The target is a DUF5615 domain-containing protein from Haliscomenobacteraceae: MSDIQFYLDEHIPKAVAKGLKQRGIEVFTCVELNSLGFSDVQHLTLAQQNMWVMVTQDNDFLILHAQGFQHTGIVFVTRPLNIGEFIHGLLLVHEILSNEEMIGHVEFL

The starting binder was a nanobody: QVQLQESGGGLVQAGGSLRLSCAASGNISSATFWGWYRQAPGKEREFVAAIFRNIIPVYADSVKGRFTISRDNAKNTVYLQMNSLKPEDTAVYYCASHNAQYWGQGTQVTVSS

Co-folded model of the target and the binder:
């Protein structure tokens, strides 16, 4: 049983990453990893290699999932969220689901 | 247990339109994915369009702006409206759900030049 580690899309506000880290959750950002120029495939490959759950608003990740890309979890944000909604939604995902349960799974906020 | 049944295929001239239907039997409400793939002779099956979570339509680049996916929950049916058809759209079209766990038998679409 392993706790979820999140990998955040570049468009997710950095305050979300900060809020999650303050609550003891492992979170990685594109700025921290110098991955800002990565294609969608490169982002998912990086996440898969590290067993991270990708957090994104970009429909292209849903297309990759539908095309059969083997990934270690996607949280897809369906509508604009304020910082508090974002943090609380991801906290709930982290509390309810394990890293193992997220493999190949798409969860929606 | 879900069964999927496609209909609406046929022969159409280039620039024409067709509407495909996929009716589900069984409980499809838990599906995060319901959509369409296609396979031309001698080619790999490719993604066309899907509805995620009953509300998020996604499309392959090759069909964006020409195809529209929709769902009728009362009829437990998903539709693919195909406009401005090209000969390159000729294929067997398959309905799929549950991360492509369930598949229909396919319906032939032939677009003549």
């Amino acid at each position: 049983m392993s706790d979820i580690q999140f990998y955040l899309d570049e468009h997710i506000p950095k305050a979300v990453a900060k809020g999650l880290k303050q609550r003891g959750i492992e979170v990685f950002t594109c700025v921290e990893l110098n991955s800002l120029g990565f294609s969608d495939v490169q982002h998912l490959t990086l996440a898969q290699q590290n067993m991270w759950v990708m957090v994104t608003q970009d429909n292209d990740f849903l297309i990759l999932h539908a095309q059969g890309f083997q990934h270690t979890g996607i949280v897809f944000v369906t509508r604009p969220l304020n910082i508090g909604e974002f943090i609380h939604g991801l906290l709930l995902v982290h509390e309810i689901l394990s890293n193992e349960e997220m493999i190949g799974h798409v969860e929606f906020l | 247990q879900v069964q999927l049944q496609e209909s609406g295929g046929g022969l159409v001239q280039a620039g024409g339109s067709l509407r495909l239907s996929c009716a589900a039997s069984g409980n499809i409400s838990s599906a995060t994915f319901w959509g369409w793939y296609r396979q031309a002779p001698g080619k790999e099956r490719e993604f066309v369009a899907a509805i995620f979570r009953n509300i998020i339509p996604v499309y392959a680049d090759s069909v964006k702006g020409r195809f529209t996916i929709s769902r009728d929950n009362a009829k437990n049916t998903v539709y693919l409206q195909m406009n401005s058809l090209k000969p390159e759209d000729t294929a067997v079209y398959y309905c799929a759900s549950h991360n492509a766990q369930y598949w229909g038998q396919g319906t032939q679409v032939t677009v003549s030049s």

Residues are numbered sequentially along each chain, without an antibody numbering scheme. Every structure here, and every gain, loss or lack of change, was estimated by computation and not measured.

The site combined a helical stretch of the target, carrying Asn59, Leu62, Ile63, His65 and Ala66, with the strand residues Phe76 and Phe108 and the loop residue Thr78. From the binder's CDR2, Phe52 lay against target Leu62, His65 and Phe108, Ile56 against target Phe76, Thr78 and Phe108, and Val58 along the helix. Binder Thr32 and Arg53 also met target Phe108. Binder Phe33 and the framework residues Tyr37 and Phe47 gathered around target Ala66, with Tyr37 hydrogen-bonded to its backbone. In CDR3, Asn99 made a hydrogen bond to target His65.

## Design 1: I56Q

I56Q was strongly disfavored by the calculation. The CDR2 isoleucine had rested on target Phe76, Thr78 and Phe108, and with glutamine the binder could not be placed reliably. A polar amide is probably a poor partner for this largely aromatic patch.

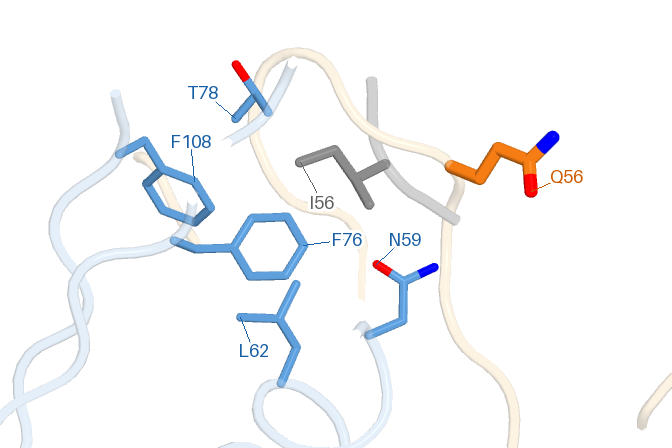
I56Q near target Phe76, Thr78 and Phe108, with the old side chain gray, the new one orange and target residues blue. Here and below, any dashes link polar atoms that lie close in one sampled model; a bond that most other predictions lack is treated as absent in the text.

## Design 2: T32K, I56V, N99R

With T32K, I56V and N99R, the modelled interaction became much weaker, and no dependable complex emerged. Long, positively charged side chains replaced the small polar ones beside target Phe108 and His65, while valine shortened the side chain facing target Phe76. Any of these could have been responsible.

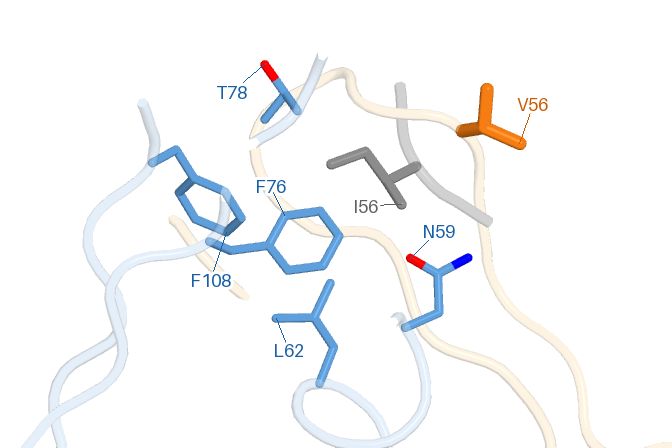
I56V beside target Phe76, Thr78 and Phe108.

## Design 3: N99G

N99G, in CDR3, was predicted to be highly deleterious. Glycine removed the side chain that had hydrogen-bonded to target His65, and the binder's position became uncertain. Added flexibility in the loop may have mattered as much as the missing bond.

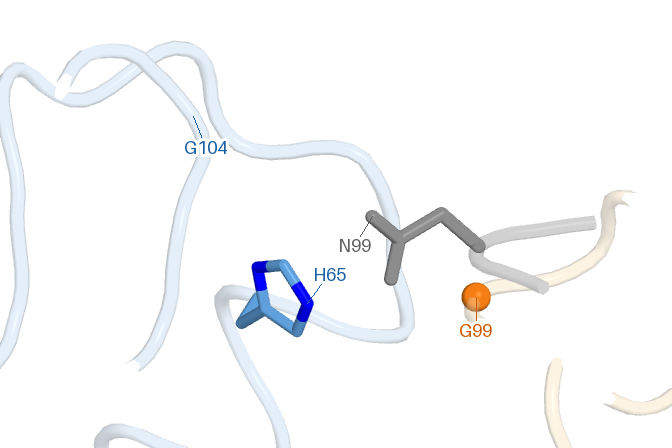
N99G with target His65 and Gly104.

## Design 4: F52I

The calculation heavily disfavored F52I. The CDR2 ring had bridged the target's helix, at Leu62 and His65, and its strand, at Phe108. Isoleucine gave no convincing binding mode, which suggests that hydrophobicity without the ring's shape and reach was insufficient.

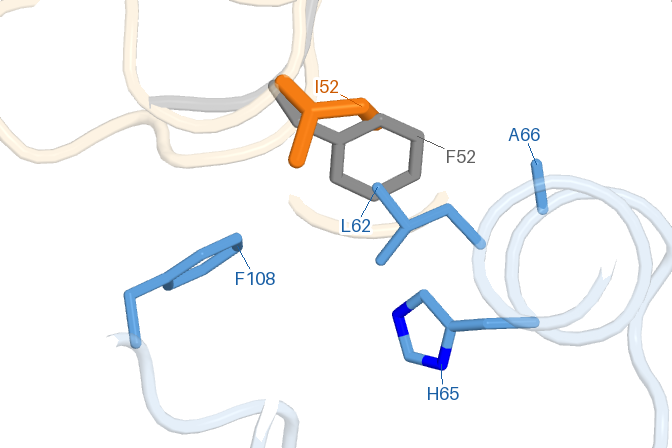
F52I laid onto the earlier design's pose, among target Leu62, His65, Ala66 and Phe108.

## Design 5: F52Y, I56V, V58L

Combining F52Y, I56V and V58L greatly weakened the modelled interaction. Each mutation looks conservative, but together they reshaped the CDR2 surface that had run from target Ile63 to Phe108. Without a trustworthy structure, the added hydroxyl and the altered aliphatic groups all remained suspects.

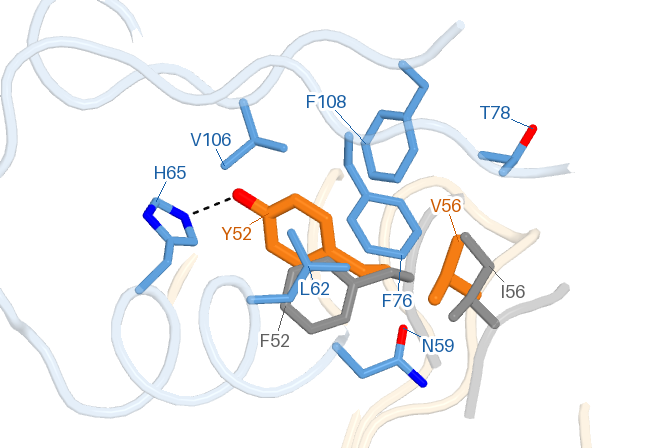
F52Y and I56V with target Leu62, His65, Phe76 and Phe108.

## Design 6: Y59L

Y59L was predicted to be neutral. Binder Tyr59, at the end of CDR2, only grazed target Ile63, and leucine did the same, so the ring apparently contributed little to the interface. The mutation was not kept, and the starting nanobody remained the best design so far.

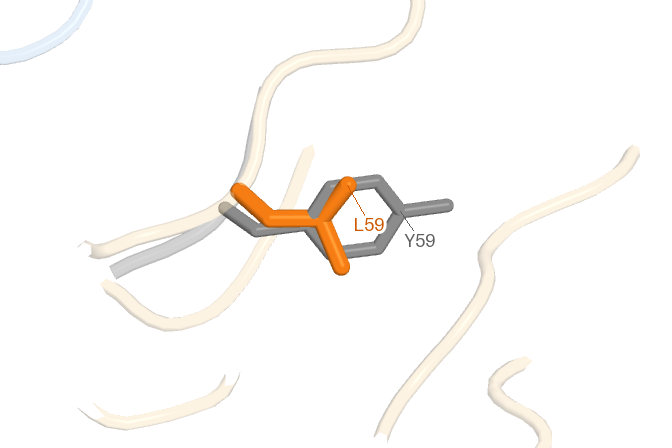
Y59L, with no target residue close enough to be drawn.

## Design 7: F52L, V58I, Y59H

F52L, V58I and Y59H together were sharply disfavored by the calculation. Leucine removed the ring beside target His65 and Phe108, and isoleucine added bulk where valine had met target Leu62 and Ile63. The docking was unresolved, though those mutations seem likelier causes than the peripheral histidine.

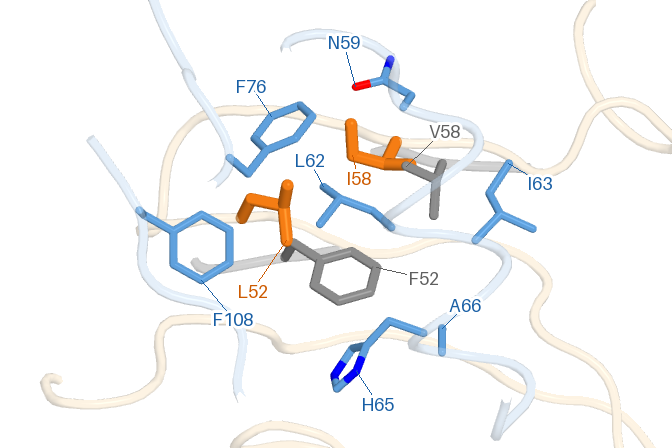
F52L and V58I near target Leu62, Ile63, His65 and Phe108.

## Design 8: F33A, Y59K

The pair F33A and Y59K was predicted to be very deleterious. Alanine stripped away the CDR1 ring that had covered target Ala66, while lysine introduced a charge at the rim near target Ile63. No reliable arrangement was found, and the effects could not be separated.

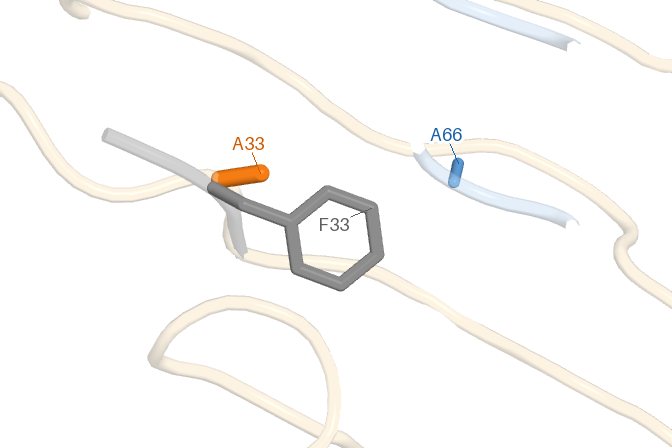
F33A superimposed on the earlier design's pose, beside target Ala66.

## Design 9: F52K, I56L

The modelled interaction became far weaker with F52K and I56L. Both original side chains had leaned on target Phe108, and the variant had no well-defined placement. Burying a lysine charge there would plausibly be costly, although leucine's different branching may have contributed.

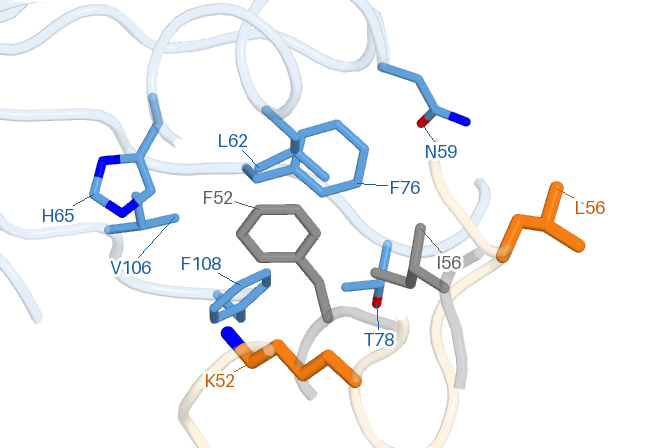
F52K and I56L laid onto the earlier design's pose, with target Leu62, His65, Phe76 and Phe108.

## Design 10: T32F, I56V, V58T

The calculation strongly disfavored T32F, I56V and V58T. They enlarged the side chain beside target Phe108, trimmed the one over target Phe76, and made the one against target Leu62 and Ile63 more polar. The resulting model was too uncertain to show which mattered.

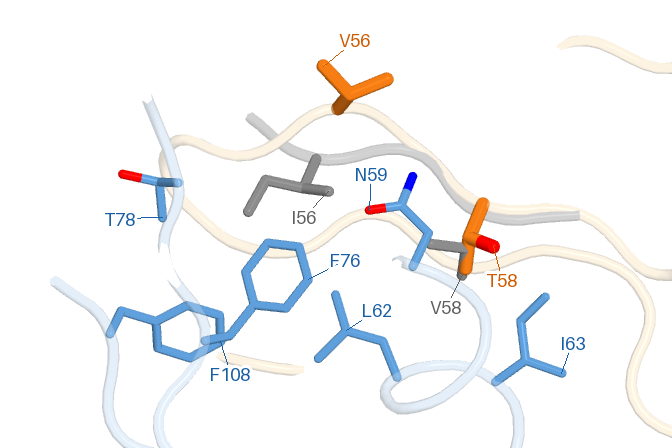
I56V and V58T overlaid on the earlier design's pose, near target Leu62, Ile63, Phe76 and Phe108.

## Design 11: I56S

I56S alone made the modelled interaction much weaker. Serine offers little of the surface that isoleucine had presented to target Phe76, Thr78 and Phe108, and, like glutamine, it yielded no credible complex. This position seemed to need a substantial nonpolar face. The starting sequence was still the best design so far.

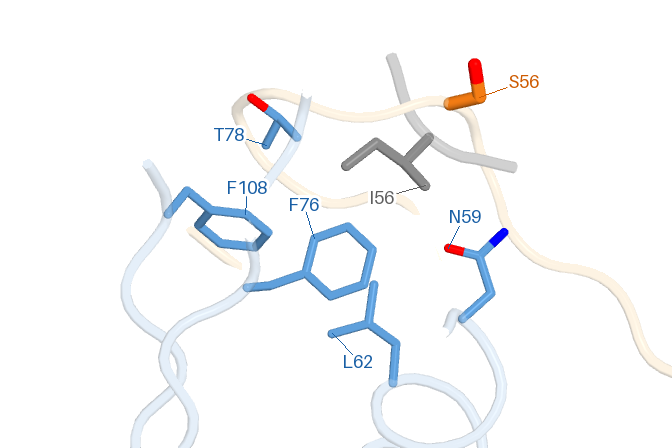
I56S facing target Phe76, Thr78 and Phe108.

## Design 12: A100L

A100L was predicted to be beneficial and became the best design so far. The CDR3 alanine had made no steady target contact, whereas leucine brushed target Ala66 and Gly68. Binder Phe33 also gained contact with target His65, and binder Phe52 with target Ala66. Since leucine's own contact was light, it may have helped by settling these rings against the helix.

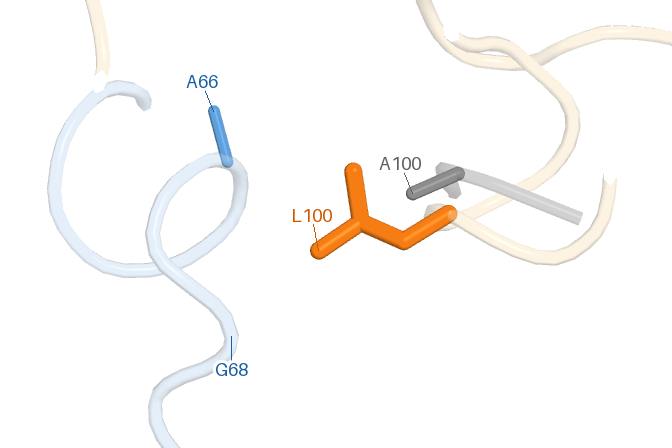
A100L beside target Ala66 and Gly68.

## Design 13: F33L, I56F, P57M

Added to A100L, the mutations F33L, I56F and P57M were disfavored by the calculation and were dropped. Binder Leu33 kept target Ala66 but lost His65, binder Phe56 kept target Phe76 and Thr78 but lost Phe108, and methionine gave up proline's faint contact with target Asn59.

Binder Thr32 and Phe52 also parted from target Phe108 and Ala66, respectively. Binder Asn99 gained packing against target His65 and a hydrogen bond to the backbone of target Gly104, apparently too little to compensate.

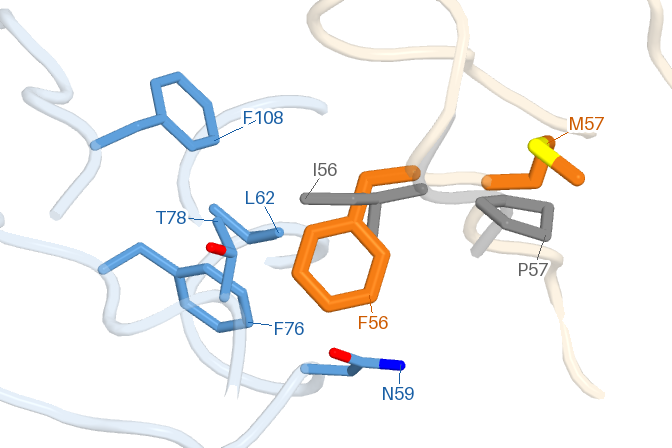
I56F and P57M with target Asn59, Phe76, Thr78 and Phe108.

## Design 14: F52W

F52W was predicted to be severely deleterious. Phenylalanine had fitted among target Leu62, His65, Ala66 and Phe108, but tryptophan left the binder without a clear position. The larger ring system probably exceeded the available space, so aromatic character alone was not enough.

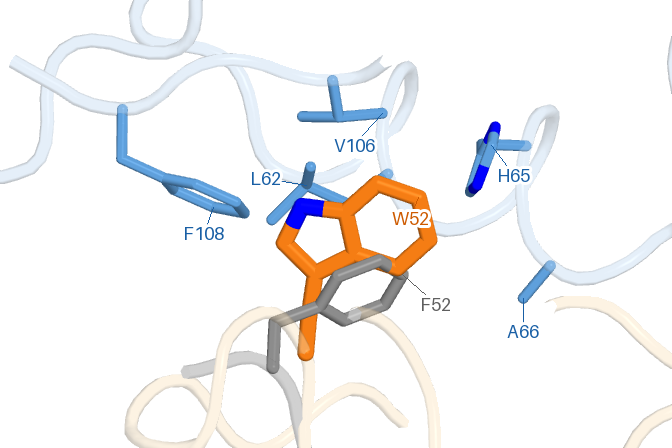
F52W laid onto the earlier design's pose, among target Leu62, His65, Ala66 and Phe108.

## Design 15: T32I, F52Y, N99F

With T32I, F52Y and N99F, the modelled interaction weakened drastically. The side chains facing target Phe108 grew, and the amide bonded to target His65 became a nonpolar ring. No dependable structure resulted. Tyrosine at binder position 52 was again accompanied by other mutations, so its own effect stayed unknown.

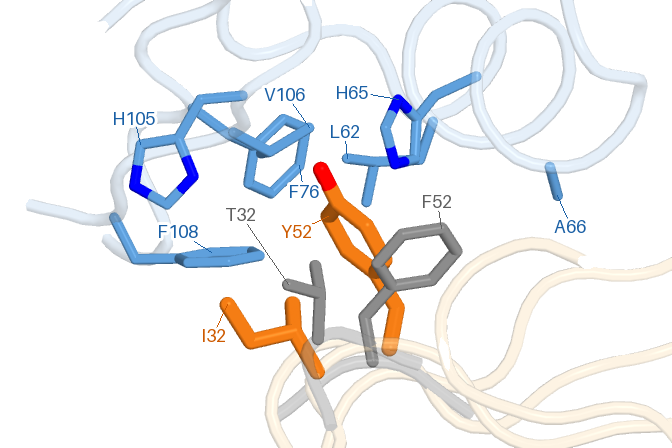
F52Y and T32I superimposed on the earlier design's pose, near target Leu62, His65, Val106 and Phe108.

## Design 16: F33Y

The calculation heavily disfavored F33Y. The CDR1 phenylalanine had lain against target His65 and Ala66, and adding a hydroxyl was enough to make the docking unreliable. That group may have lacked room or a hydrogen-bonding partner. The A100L variant remained the best design so far.

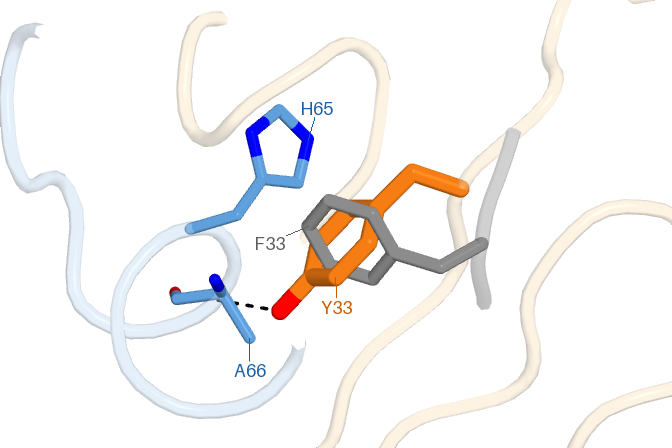
F33Y next to target His65 and Ala66.

## Design 17: I56Y, H98D

The modelled interaction got stronger with I56Y and H98D, and both were carried forward. Binder Tyr56 retained target Phe76 and Thr78, lost Phe108, and reached across to target Leu62 and Asn59, hydrogen-bonding to the latter. Its ring plausibly supplied the nonpolar face while its hydroxyl offered a polar anchor.

The gain came despite binder Thr32 leaving target Phe108 and binder Phe52 leaving target Ala66. Neither histidine nor aspartate at CDR3 position 98 steadily touched the target, but an indirect contribution cannot be excluded.

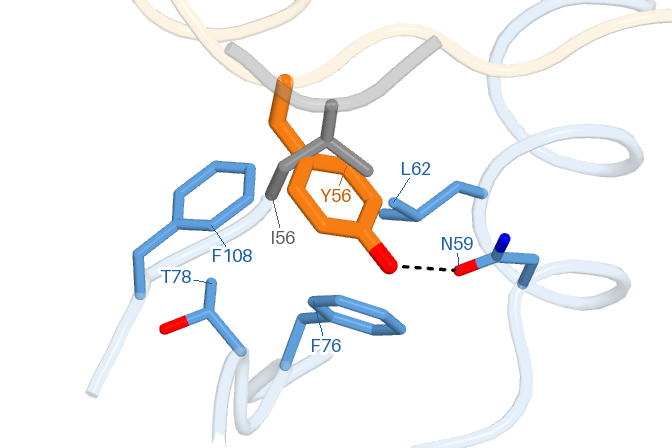
I56Y among target Asn59, Leu62, Phe76, Thr78 and Phe108.

## Design 18: I28T, F33M, I55G

I28T, F33M and I55G were favored by the calculation, giving a new best design so far. Flexible, nonpolar Met33 kept target Ala66 but lost His65. Binder positions 28 and 55 made no steady contact before or after, yet CDR2 shifted its packing: Phe52 gained target Val106, and Asn54 and Tyr56 met target Phe108 as binder Arg53 left it.

Glycine may have let the loop settle against the strand, though no mutation was isolated. The hydrogen bond from binder Asn99 to target His65 disappeared, so it was apparently dispensable here.

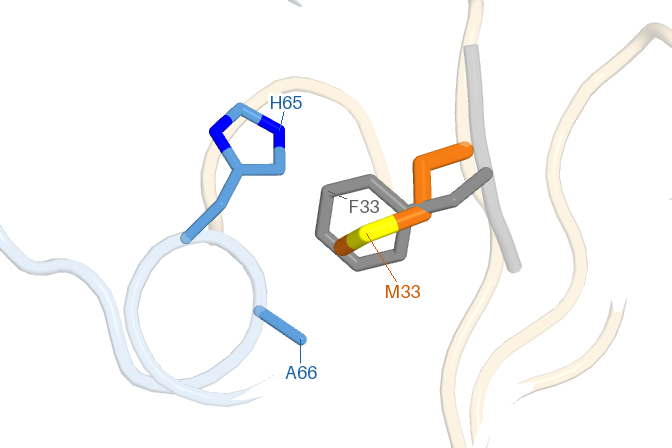
F33M with target His65 and Ala66.

## Design 19: Y56D

Y56D was predicted to be highly deleterious and was not kept. Aspartate only skimmed target Asn59 and Phe76, forfeiting tyrosine's hydrogen bond and broad packing. Binder Phe47, Phe52 and Val58 also lost target Ile63, Val106 and Leu62, respectively. New contacts from binder Thr32 and Asn54 did not make up for this. A short, charged side chain presumably could neither span nor suit the patch.

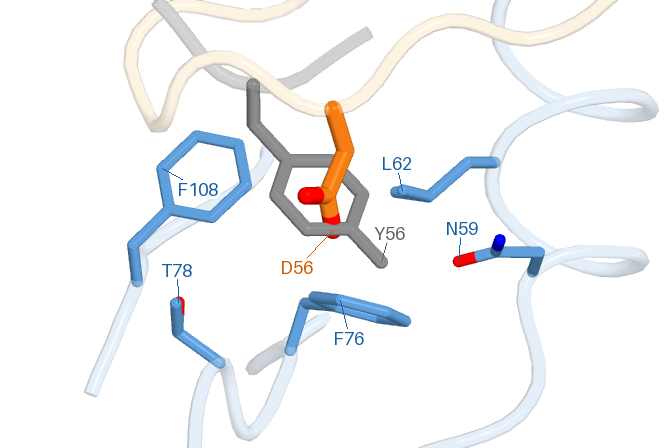
Y56D near target Asn59, Leu62, Phe76, Thr78 and Phe108.

## What the target wants from a binder

The best overall was design 18, which carried I28T, F33M, I55G, I56Y, H98D and A100L. The calculation favored it far above the start, and its interface was predicted with confidence.

Its sequence was: QVQLQESGGGLVQAGGSLRLSCAASGNTSSATMWGWYRQAPGKEREFVAAIFRNGYPVYADSVKGRFTISRDNAKNTVYLQMNSLKPEDTAVYYCASDNLQYWGQGTQVTVSS

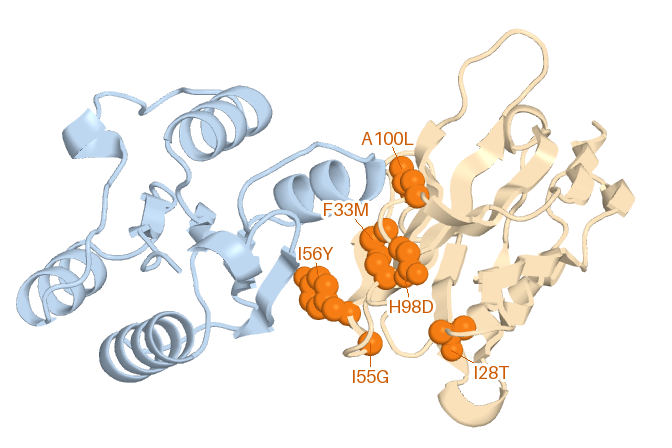
The whole final complex, with the target pale blue, the binder pale orange and side chains that differ from the start as orange spheres.

The predictions favored a CDR2 that joined the target's helix to its strands. That meant phenylalanine at binder position 52, between target Leu62, His65, Val106 and Phe108, and a large nonpolar face at position 56, best seen as a tyrosine that also hydrogen-bonded to target Asn59. In support, binder Val58 met target Leu62 and binder Asn54 met target Phe108, while nonpolar Met33 and Phe47 and hydrogen-bonding Tyr37 from the binder surrounded target Ala66. In CDR3, leucine was favored over alanine at 100, and asparagine over glycine at 99.

The predictions argued against isoleucine or tryptophan at binder position 52, glutamine, serine or aspartate at 56, and tyrosine at 33. Every design that replaced Phe52 was strongly disfavored, whereas the favored ones kept that ring and adjusted the packing around it.